Single swaps in a minibinder against the Bacillus arginine repressor

The target is the arginine repressor from Bacillus, a protein that senses arginine and controls genes for its metabolism; the chain used here may be only one domain of it. The binder is a minibinder of 64 residues. Both chains are numbered sequentially.

Target sequence: MNYPYGSDEFNIDIDIRRQFIFYASDKKLALVLEKLAHMSVNITGILVAKDKSRKNFVRLVAGAPEGQTQESLRAARRILHNLGIRYKEIEIIVANTETPAGVPGFINQIYGLLWCRTEVKALFFGEENAIFITVSDVRKAIEALTQHCARRCSTDSYCD

Starting binder sequence: MRRARIRIYEKGDGFDVYADADDDDGFDELEYQIPDLEDLIELLEILLEQFKDYDIEIEFYPER

Computed backbone of the complex, before any changes:
């Protein structure tokens, strides 16, 4: 019997999407979510955390699991703008694996490939167990996650 | 009158856009990574409306 956790290597499939980053009061956040739902805009990834001022800090990835459409992006931009919410719109990495659910180690592999190569600013789960990752250098992150036998930050092993 | 600055950097196939203003809005600087010209135009319409009561400066930095 093979122990999947002991193999340490997942096949990582990545996609690059846009995330929206903003602060919102409870009421404005509720309105953002309501208006997105009214326009049938899916949210595949979301992080909401209270900051020290009791406002919500939000990272939101609009679009379906299959893909992020321009229509979804434009709807999100307009909803945020119409509510008077200033926002950032930057890239986010969406990582998936074919390994069955319940096999541990995927986050360990992702973080272990990234932390010495780029700052990991956020890491959270989204729809269908995708891992959403914000980094300071997206190109370095893509190289690290897609290289065959990529070297982990804490080891000297590599694949030729 | 408050001032706002929009900086546009041409990068590869898209644009990096930064907006800053003399405001306290939880961000020191807004950042947008925009994939093409059509989305840049839409973003600029949004930003110009957002800062309509400001003295707006727009700077464009081509890649070369």
């Amino acid at each position: 019997m093979n122990y999947p956790y002991g193999s340490d290597e997942f096949n990582i499939d990545i996609d690059i999407r846009r995330q929206f980053i903003f602060y919102a009061s409870d009421k404005k956040l509720a309105l953002v979510l309501e208006k997105l739902a009214h326009m049938s805009v899916n949210i595949t990834g979301i992080l909401v955390a209270k900051d020290k001022s009791r406002k919500n800090f939000v990272r939101l990835v609009a679009g379906a699991p299959e893909g992020q459409t321009q229509e979804s992006l434009r709807a999100a931009r307009r909803i945020l703008h119409n509510l008077g919410i200033r926002y950032k719109e930057i890239e986010i990495i969406v990582a998936n694996t074919e390994t069955p659910a319940g096999v541990p180690g995927f986050i360990n592999q992702i973080y272990g490939l990234l932390w010495c190569r780029t700052e990991v600013k956020a890491l959270f789960f989204g729809e269908e167990n995708a891992i959403f990752i914000t980094v300071s250098d997206v190109r370095k992150a893509i190289e690290a996650l897609t290289q065959h036998c990529a070297r982990r930050c804490s080891t000297d092993s590599y694949c030729d | 009158m408050r001032r706002a600055r929009i900086r546009i950097y041409e990068k590869g196939d898209g644009f990096d856009v930064y907006a800053d203003a003399d405001d306290d809005d939880g961000f020191d600087e807004l950042e947008y990574q925009i994939p093409d010209l059509e989305d840049l135009i839409e973003l600029l319409e949004i930003l110009l409306e957002q800062f309509k009561d400001y003295d707006i400066e727009i700077e464009f930095y081509p890649e070369r």

The structures and the outcomes below are all computed by a structural model, so they are plausible but untested in any laboratory.

The target site joins a helix to neighbouring strands and a loop. The helix offers Q70, R74, R77, R78 and H81, a largely basic face. The strands offer R18, I21, F22, Y23, K55, K88, E89, I90 and E91, and the loop offers I85, R86 and Y87. The starting binder met the basic helix with acidic residues on its own first helix, laid a strand (L30 to Q33) along the target's E89 to E91, and reached R86 and a small nonpolar patch with the loop before that strand. Each step below made one swap in the best design so far, called the working design, and was compared with it.

The first step was Q33->V, in the binder's strand. It was predicted to destabilize the complex strongly, so Q33 stayed. In the working design, the backbone of Q33 hydrogen-bonded to target R18 and to the backbone of target E89, while its side chain packed on I90 and hydrogen-bonded to the backbone of E91. With V33 the model gave no pose it could trust, so no new contacts can be read. A likely reason is that valine has no polar group to replace the side-chain bond to E91.

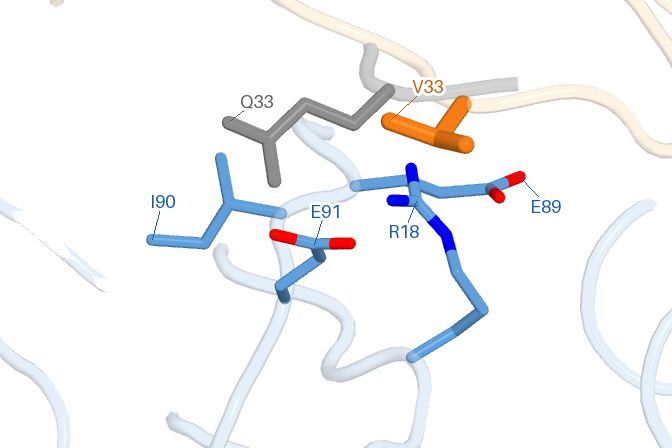
Close-up of Q33->V with target residues R18, E89, I90 and E91 in blue, the old side chain in gray and the new one in orange. In every panel, a dashed line is a polar contact in that particular model; some don't hold up in repeat predictions, and the text doesn't count them.

Next came G26->D, in the loop before the strand. This swap was predicted to stabilize the complex, and it was carried forward. G26 had made only slight contact with target Y23. D26 packed on Y23 and K55 and formed a salt bridge with K55, probably because it set a negative charge beside a positive one. Nearby, the salt bridge to target R86 passed from binder D25 to binder D24, and binder I46 lost its packing on R77.

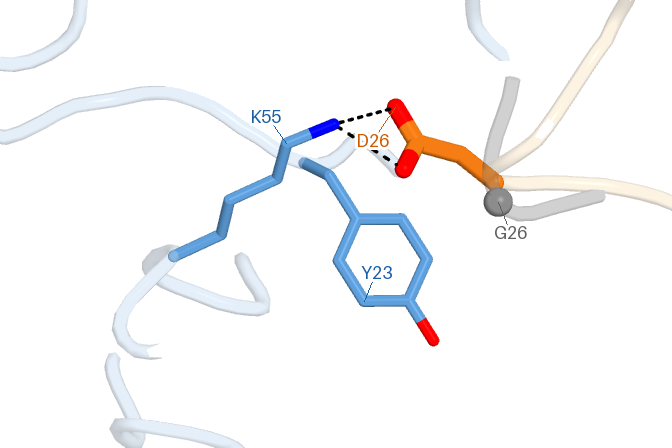
Close-up of G26->D with target residues Y23 and K55.

The third step, E49->D, shortened an acidic side chain on the binder's helix by one carbon. The complex was again predicted to be stabilized, and D49 joined the working design. Before and after, the residue hydrogen-bonded to target H81 and packed on it. The listed contacts therefore do not explain the gain.

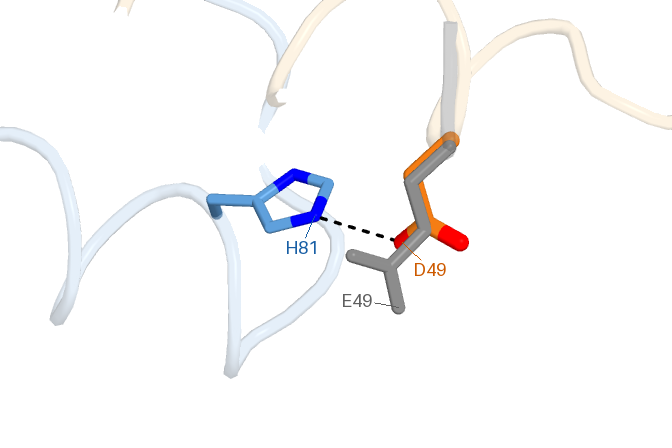
Close-up of E49->D with target residue H81.

D24->Q followed, in the binder's loop. The model predicted essentially no change in stability, and D24 was kept. D24 had held a salt bridge with target R86, whereas Q24, polar but uncharged, made only slight contact with it. Binder P35 gained packing on R18. Perhaps the lost charge mattered little because other binder residues, D23 among them, also engaged R86.

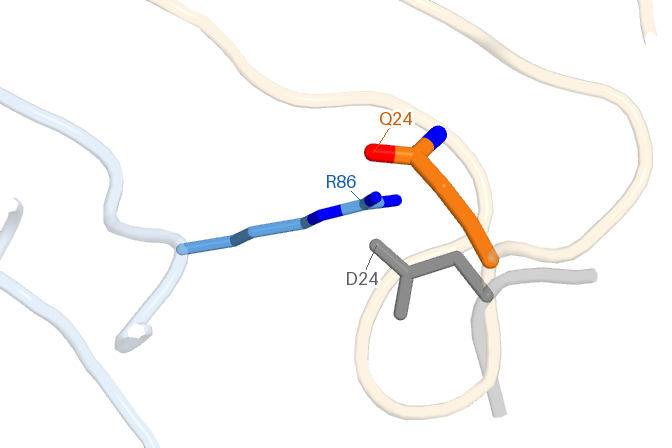
Close-up of D24->Q with target residue R86.

The next swap, D26->G, put back the glycine of the starting design, now with D49 present. It was predicted to destabilize the complex, so D26 stayed. The salt bridge with target K55 disappeared and only slight contact with Y23 remained, while the bond to R86 moved back from binder D24 to D25. Glycine has no side chain with which to answer the lysine, which fits the earlier gain at this position.

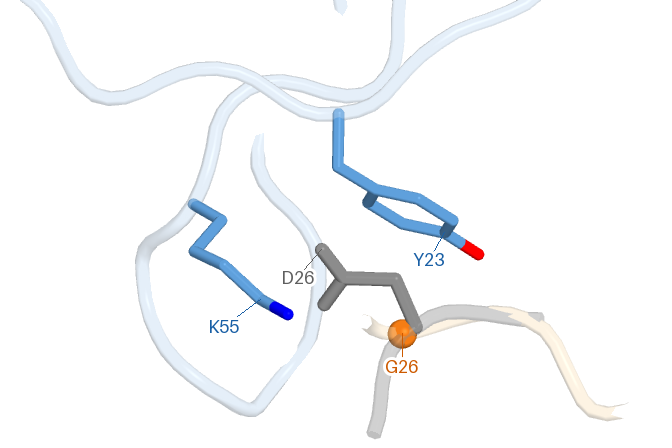
Close-up of D26->G with target residues Y23 and K55.

Q33->Y then tested a large aromatic residue in the strand. A strong destabilization of the complex was predicted, and Q33 was retained. It had kept its backbone bonds to target R18 and E89 and its side-chain bond to the backbone of E91, with packing on I90 and E91. For Y33 the model again settled on no reliable pose. Valine and tyrosine differ greatly in size, but both lack glutamine's amide, so that group may be what this position needs.

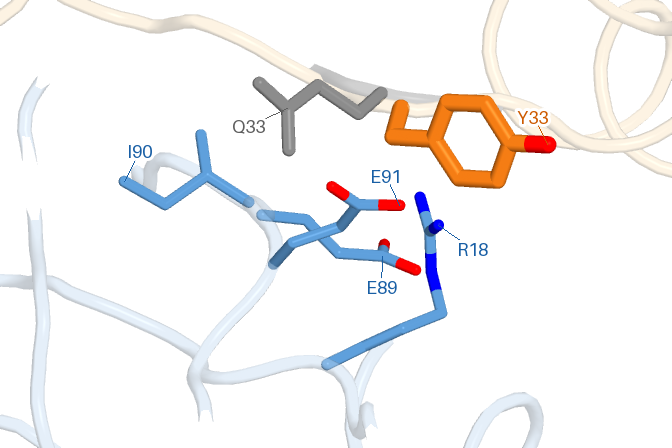
Close-up of Q33->Y, with the variant laid onto the earlier design's pose, and target residues R18, E89, I90 and E91.

At the loop's nonpolar contact point, the swap was F27->I. The model predicted that it would destabilize the complex, and F27 stayed. F27 had packed on target I21, F22, Y23 and K88; I27 packed on Y23 alone. The salt bridge between binder D24 and target R86 was lost as well. Isoleucine is nonpolar too, but it is smaller and not aromatic, and probably covered less of this patch.

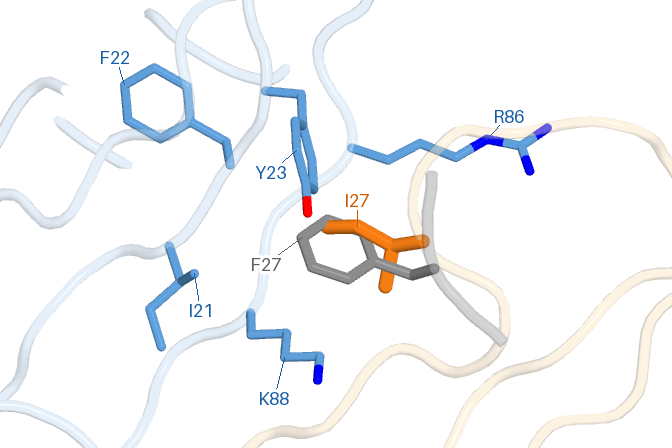
Close-up of F27->I with target residues I21, F22, Y23, R86 and K88.

I34->M came next, at the end of the binder's strand. It was predicted to stabilize the complex and became part of the working design. I34 had made only slight contact with target R18, while M34 packed on E89. Elsewhere, binder L30 gained packing on Y87, and binder D39 gained a hydrogen bond to Q70. Methionine's longer, unbranched side chain may simply have reached more of the target.

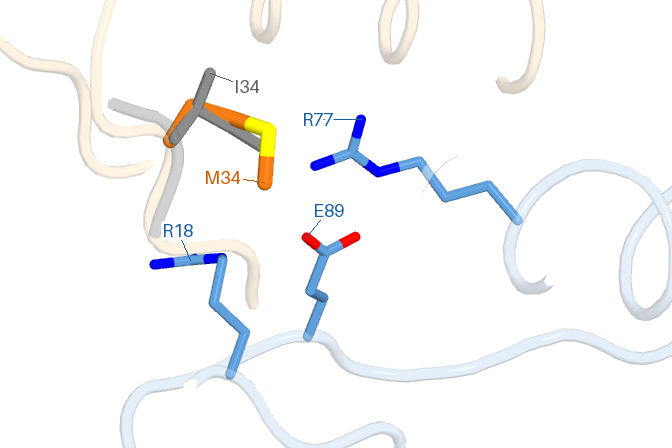
Close-up of I34->M with target residues R18, R77 and E89.

The step after that was E38->D, on the binder's helix. Its predicted effect was neutral, so E38 was left in place. E38 had formed a salt bridge with target R74, and the shorter D38 kept no lasting contact with the target. Binder E42 also paired with R74, which may be why losing one partner cost so little.

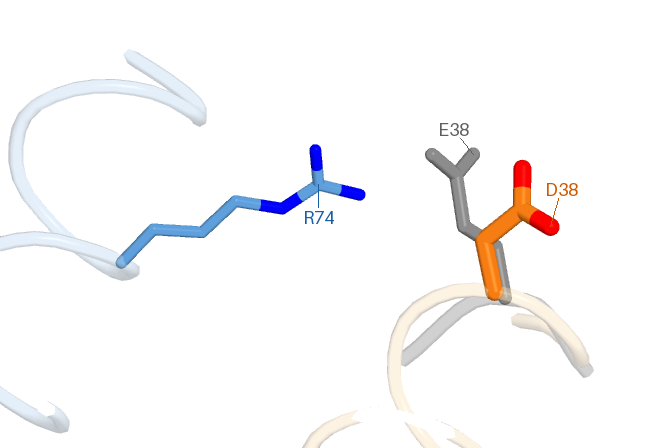
Close-up of E38->D with target residue R74.

M34->E replaced the new methionine with an acid. The complex was predicted to be destabilized by a wide margin, and M34 stayed. E34 did form salt bridges with target R18 and R77, and binder Q50 gained a hydrogen bond to R86. However, E34 also sat close to target E89, and binder I46 lost its packing on R77. Repulsion between the two glutamates may have outweighed the new salt bridges.

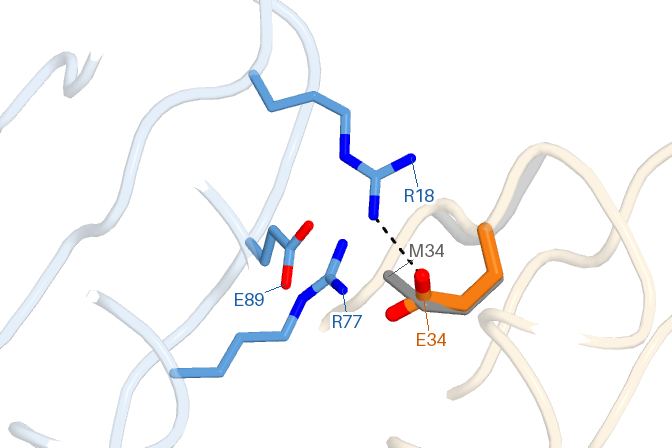
Close-up of M34->E with target residues R18, R77 and E89.

With E45->H, an acidic residue on the helix gave way to a ring that is mostly neutral near neutral pH. The complex was predicted to be neither stabilized nor destabilized to any real degree, and E45 was kept. E45 had formed a salt bridge with target R78; H45 held no lasting contact. Binder Y32 gained packing on E89. The salt bridge seems to have contributed little.

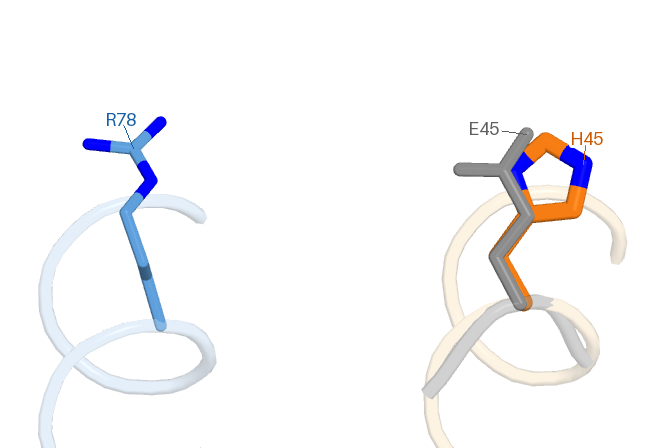
Close-up of E45->H with target residue R78.

M34->A trimmed the methionine to a single methyl group. This was predicted to be strongly destabilizing, and M34 remained. M34 had packed on target E89, but with A34 the model produced no dependable pose to compare. Alanine is nonpolar but much smaller, so the position appears to need bulk as well as a side chain without charge.

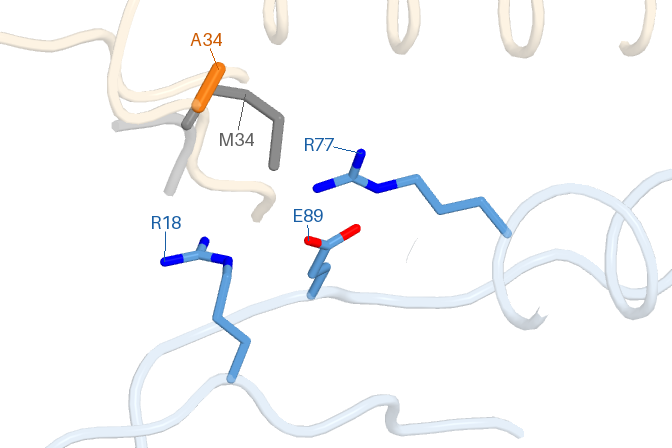
Close-up of M34->A, with the variant laid onto the earlier design's pose, and target residues R18, R77 and E89.

In the strand, E31->D kept the charge and removed one carbon. The swap was predicted to destabilize the complex, and E31 was retained. The backbone bond to the backbone of target E89 survived. D31 packed on K88 and formed a salt bridge with it, and binder Y32 gained packing on E89, but the packing that E31 had made on I90 was gone. The shorter side chain probably gave up more there than the salt bridge returned.

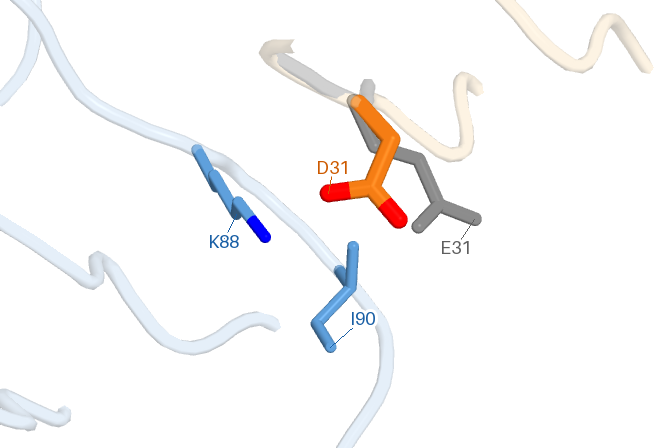
Close-up of E31->D with target residues K88 and I90.

D24->G removed the loop residue's side chain altogether. No meaningful change in stability was predicted, and D24 stayed. Its salt bridge with target R86 shrank to slight contact, and binder L30 lost its packing on Y87. As with Q24, the remaining contacts to R86 may have covered the loss.

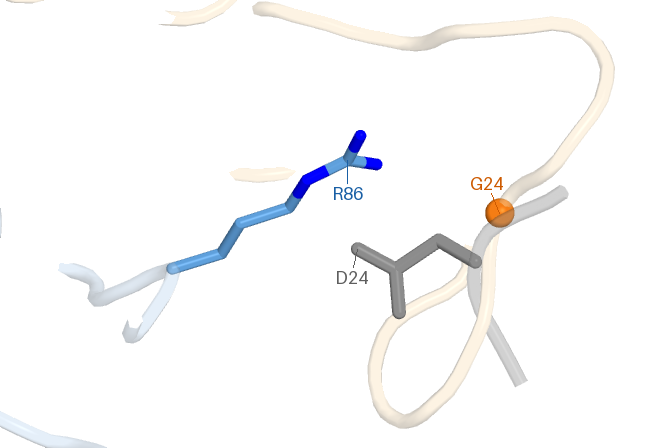
Close-up of D24->G with target residue R86.

D24->M offered a long nonpolar side chain at the same place. Once more the predicted stability was about the same, and D24 was kept. M24 packed on target R86 instead of forming a salt bridge with it. Binder D23 lost its own salt bridge with R86 and L30 its packing on Y87, while D25 gained a salt bridge with K55 and E42 one with R78. These gains and losses may have roughly cancelled.

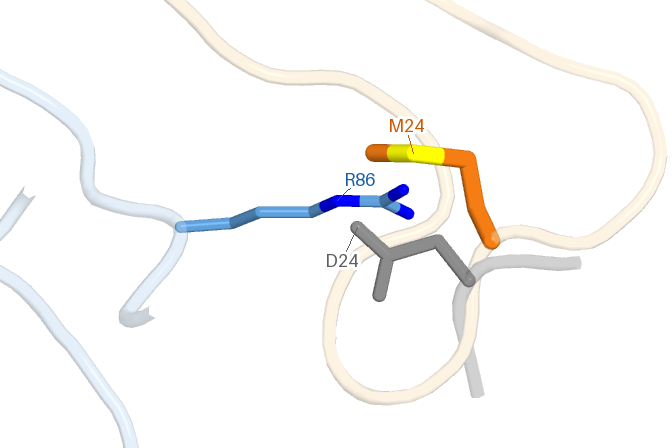
Close-up of D24->M with target residue R86.

F27->I was then tried again, now with M34 in the working design. As before, it was predicted to destabilize the complex, and F27 stayed. This time I27 packed on target R86 and lost the contacts that F27 had made with I21, F22, Y23 and K88. The two models placed isoleucine differently, but in both it covered less of the nonpolar patch.

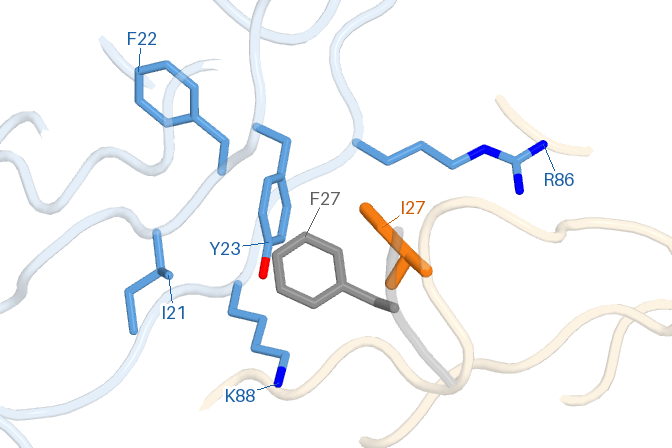
Close-up of F27->I, in the design carrying M34, with target residues I21, F22, Y23, R86 and K88.

E45->F put a large aromatic residue on the helix. The model expected the complex to be about as stable as before, so E45 remained. The salt bridge with target R78 was lost, and F45 found no lasting contact in its place. Together with H45, this suggests that the position lies at the margin of the interface.

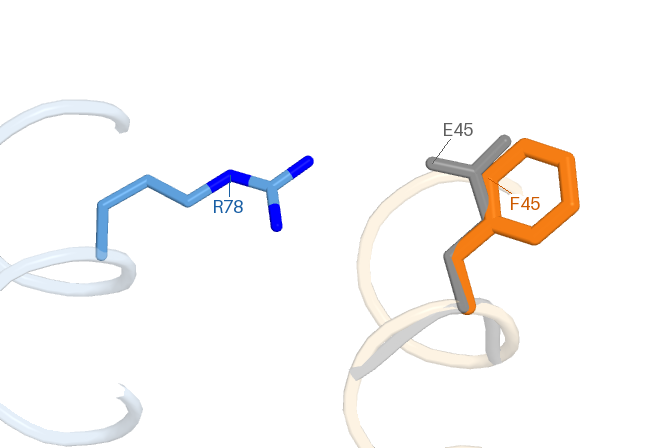
Close-up of E45->F with target residue R78.

D23->Y exchanged a loop acid for an aromatic residue. It was predicted to destabilize the complex, and D23 was kept. D23 had formed a salt bridge with target R86, and the binder's Y23 packed on R86 instead. Binder E42 gained a salt bridge with R78, while L30 lost its packing on Y87. Losing the negative charge beside an arginine is a plausible cause, but D24->M also broke the D23 salt bridge without a predicted cost, so the contacts do not settle the matter.

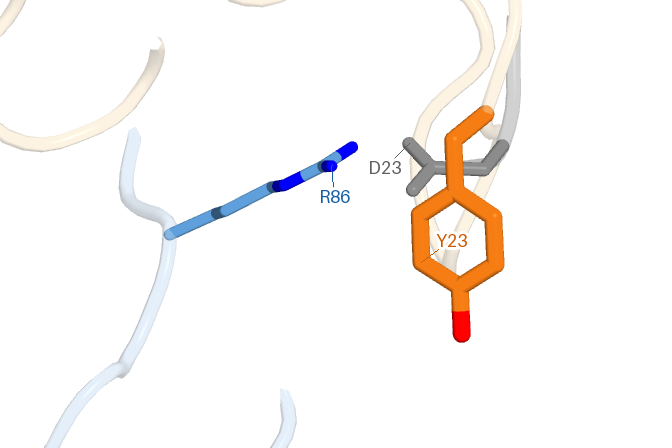
Close-up of D23->Y with target residue R86.

The best design overall was therefore the starting binder with G26->D + E49->D + I34->M, and it was predicted to be far more stable in complex with the target than the start.

Final binder sequence: MRRARIRIYEKGDGFDVYADADDDDDFDELEYQMPDLEDLIELLEILLDQFKDYDIEIEFYPER

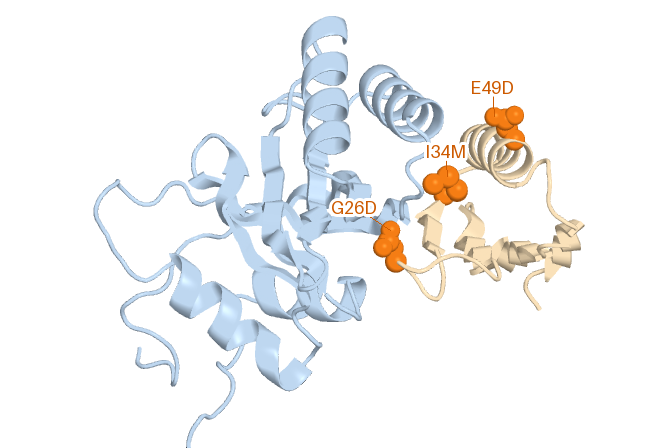
The whole final complex, with the target in pale blue, the binder in pale orange and the side chains that differ from the start as orange spheres.

What does this target want from a binder? The predictions favor a strand that runs along target E89 to E91 with glutamine at position 33, since neither a valine nor a tyrosine was tolerated there. At 31, glutamate was favored over aspartate, even though aspartate found a salt bridge. Position 34 calls for a sizeable nonpolar side chain: methionine was favored over isoleucine, while alanine and glutamate were both strongly disfavored. An acid beside target E89 is best avoided, even with arginines in reach.

In the loop, phenylalanine at 27 suits the patch around I21, F22 and Y23, and isoleucine fell short twice. Aspartate at 26 suits K55, a preference supported by the swap in both directions. Aspartate at 23 was favored over tyrosine, though the reason is uncertain. Position 24 looks permissive, since a polar, a nonpolar and an absent side chain all performed about as well as aspartate.

On the helix, acids suit the basic face in general, but not every salt bridge appears to matter: changes at 38 and 45 had little predicted effect. Aspartate was favored over glutamate at 49, beside H81, for reasons the contacts do not show. Other contacts, such as those of D39 and E42 with the arginines, were never tested by a swap, so their importance remains open. The broader lesson is to judge a swap by what it gives up as well as what it gains, because a new salt bridge did not always make up for lost packing or a badly placed charge.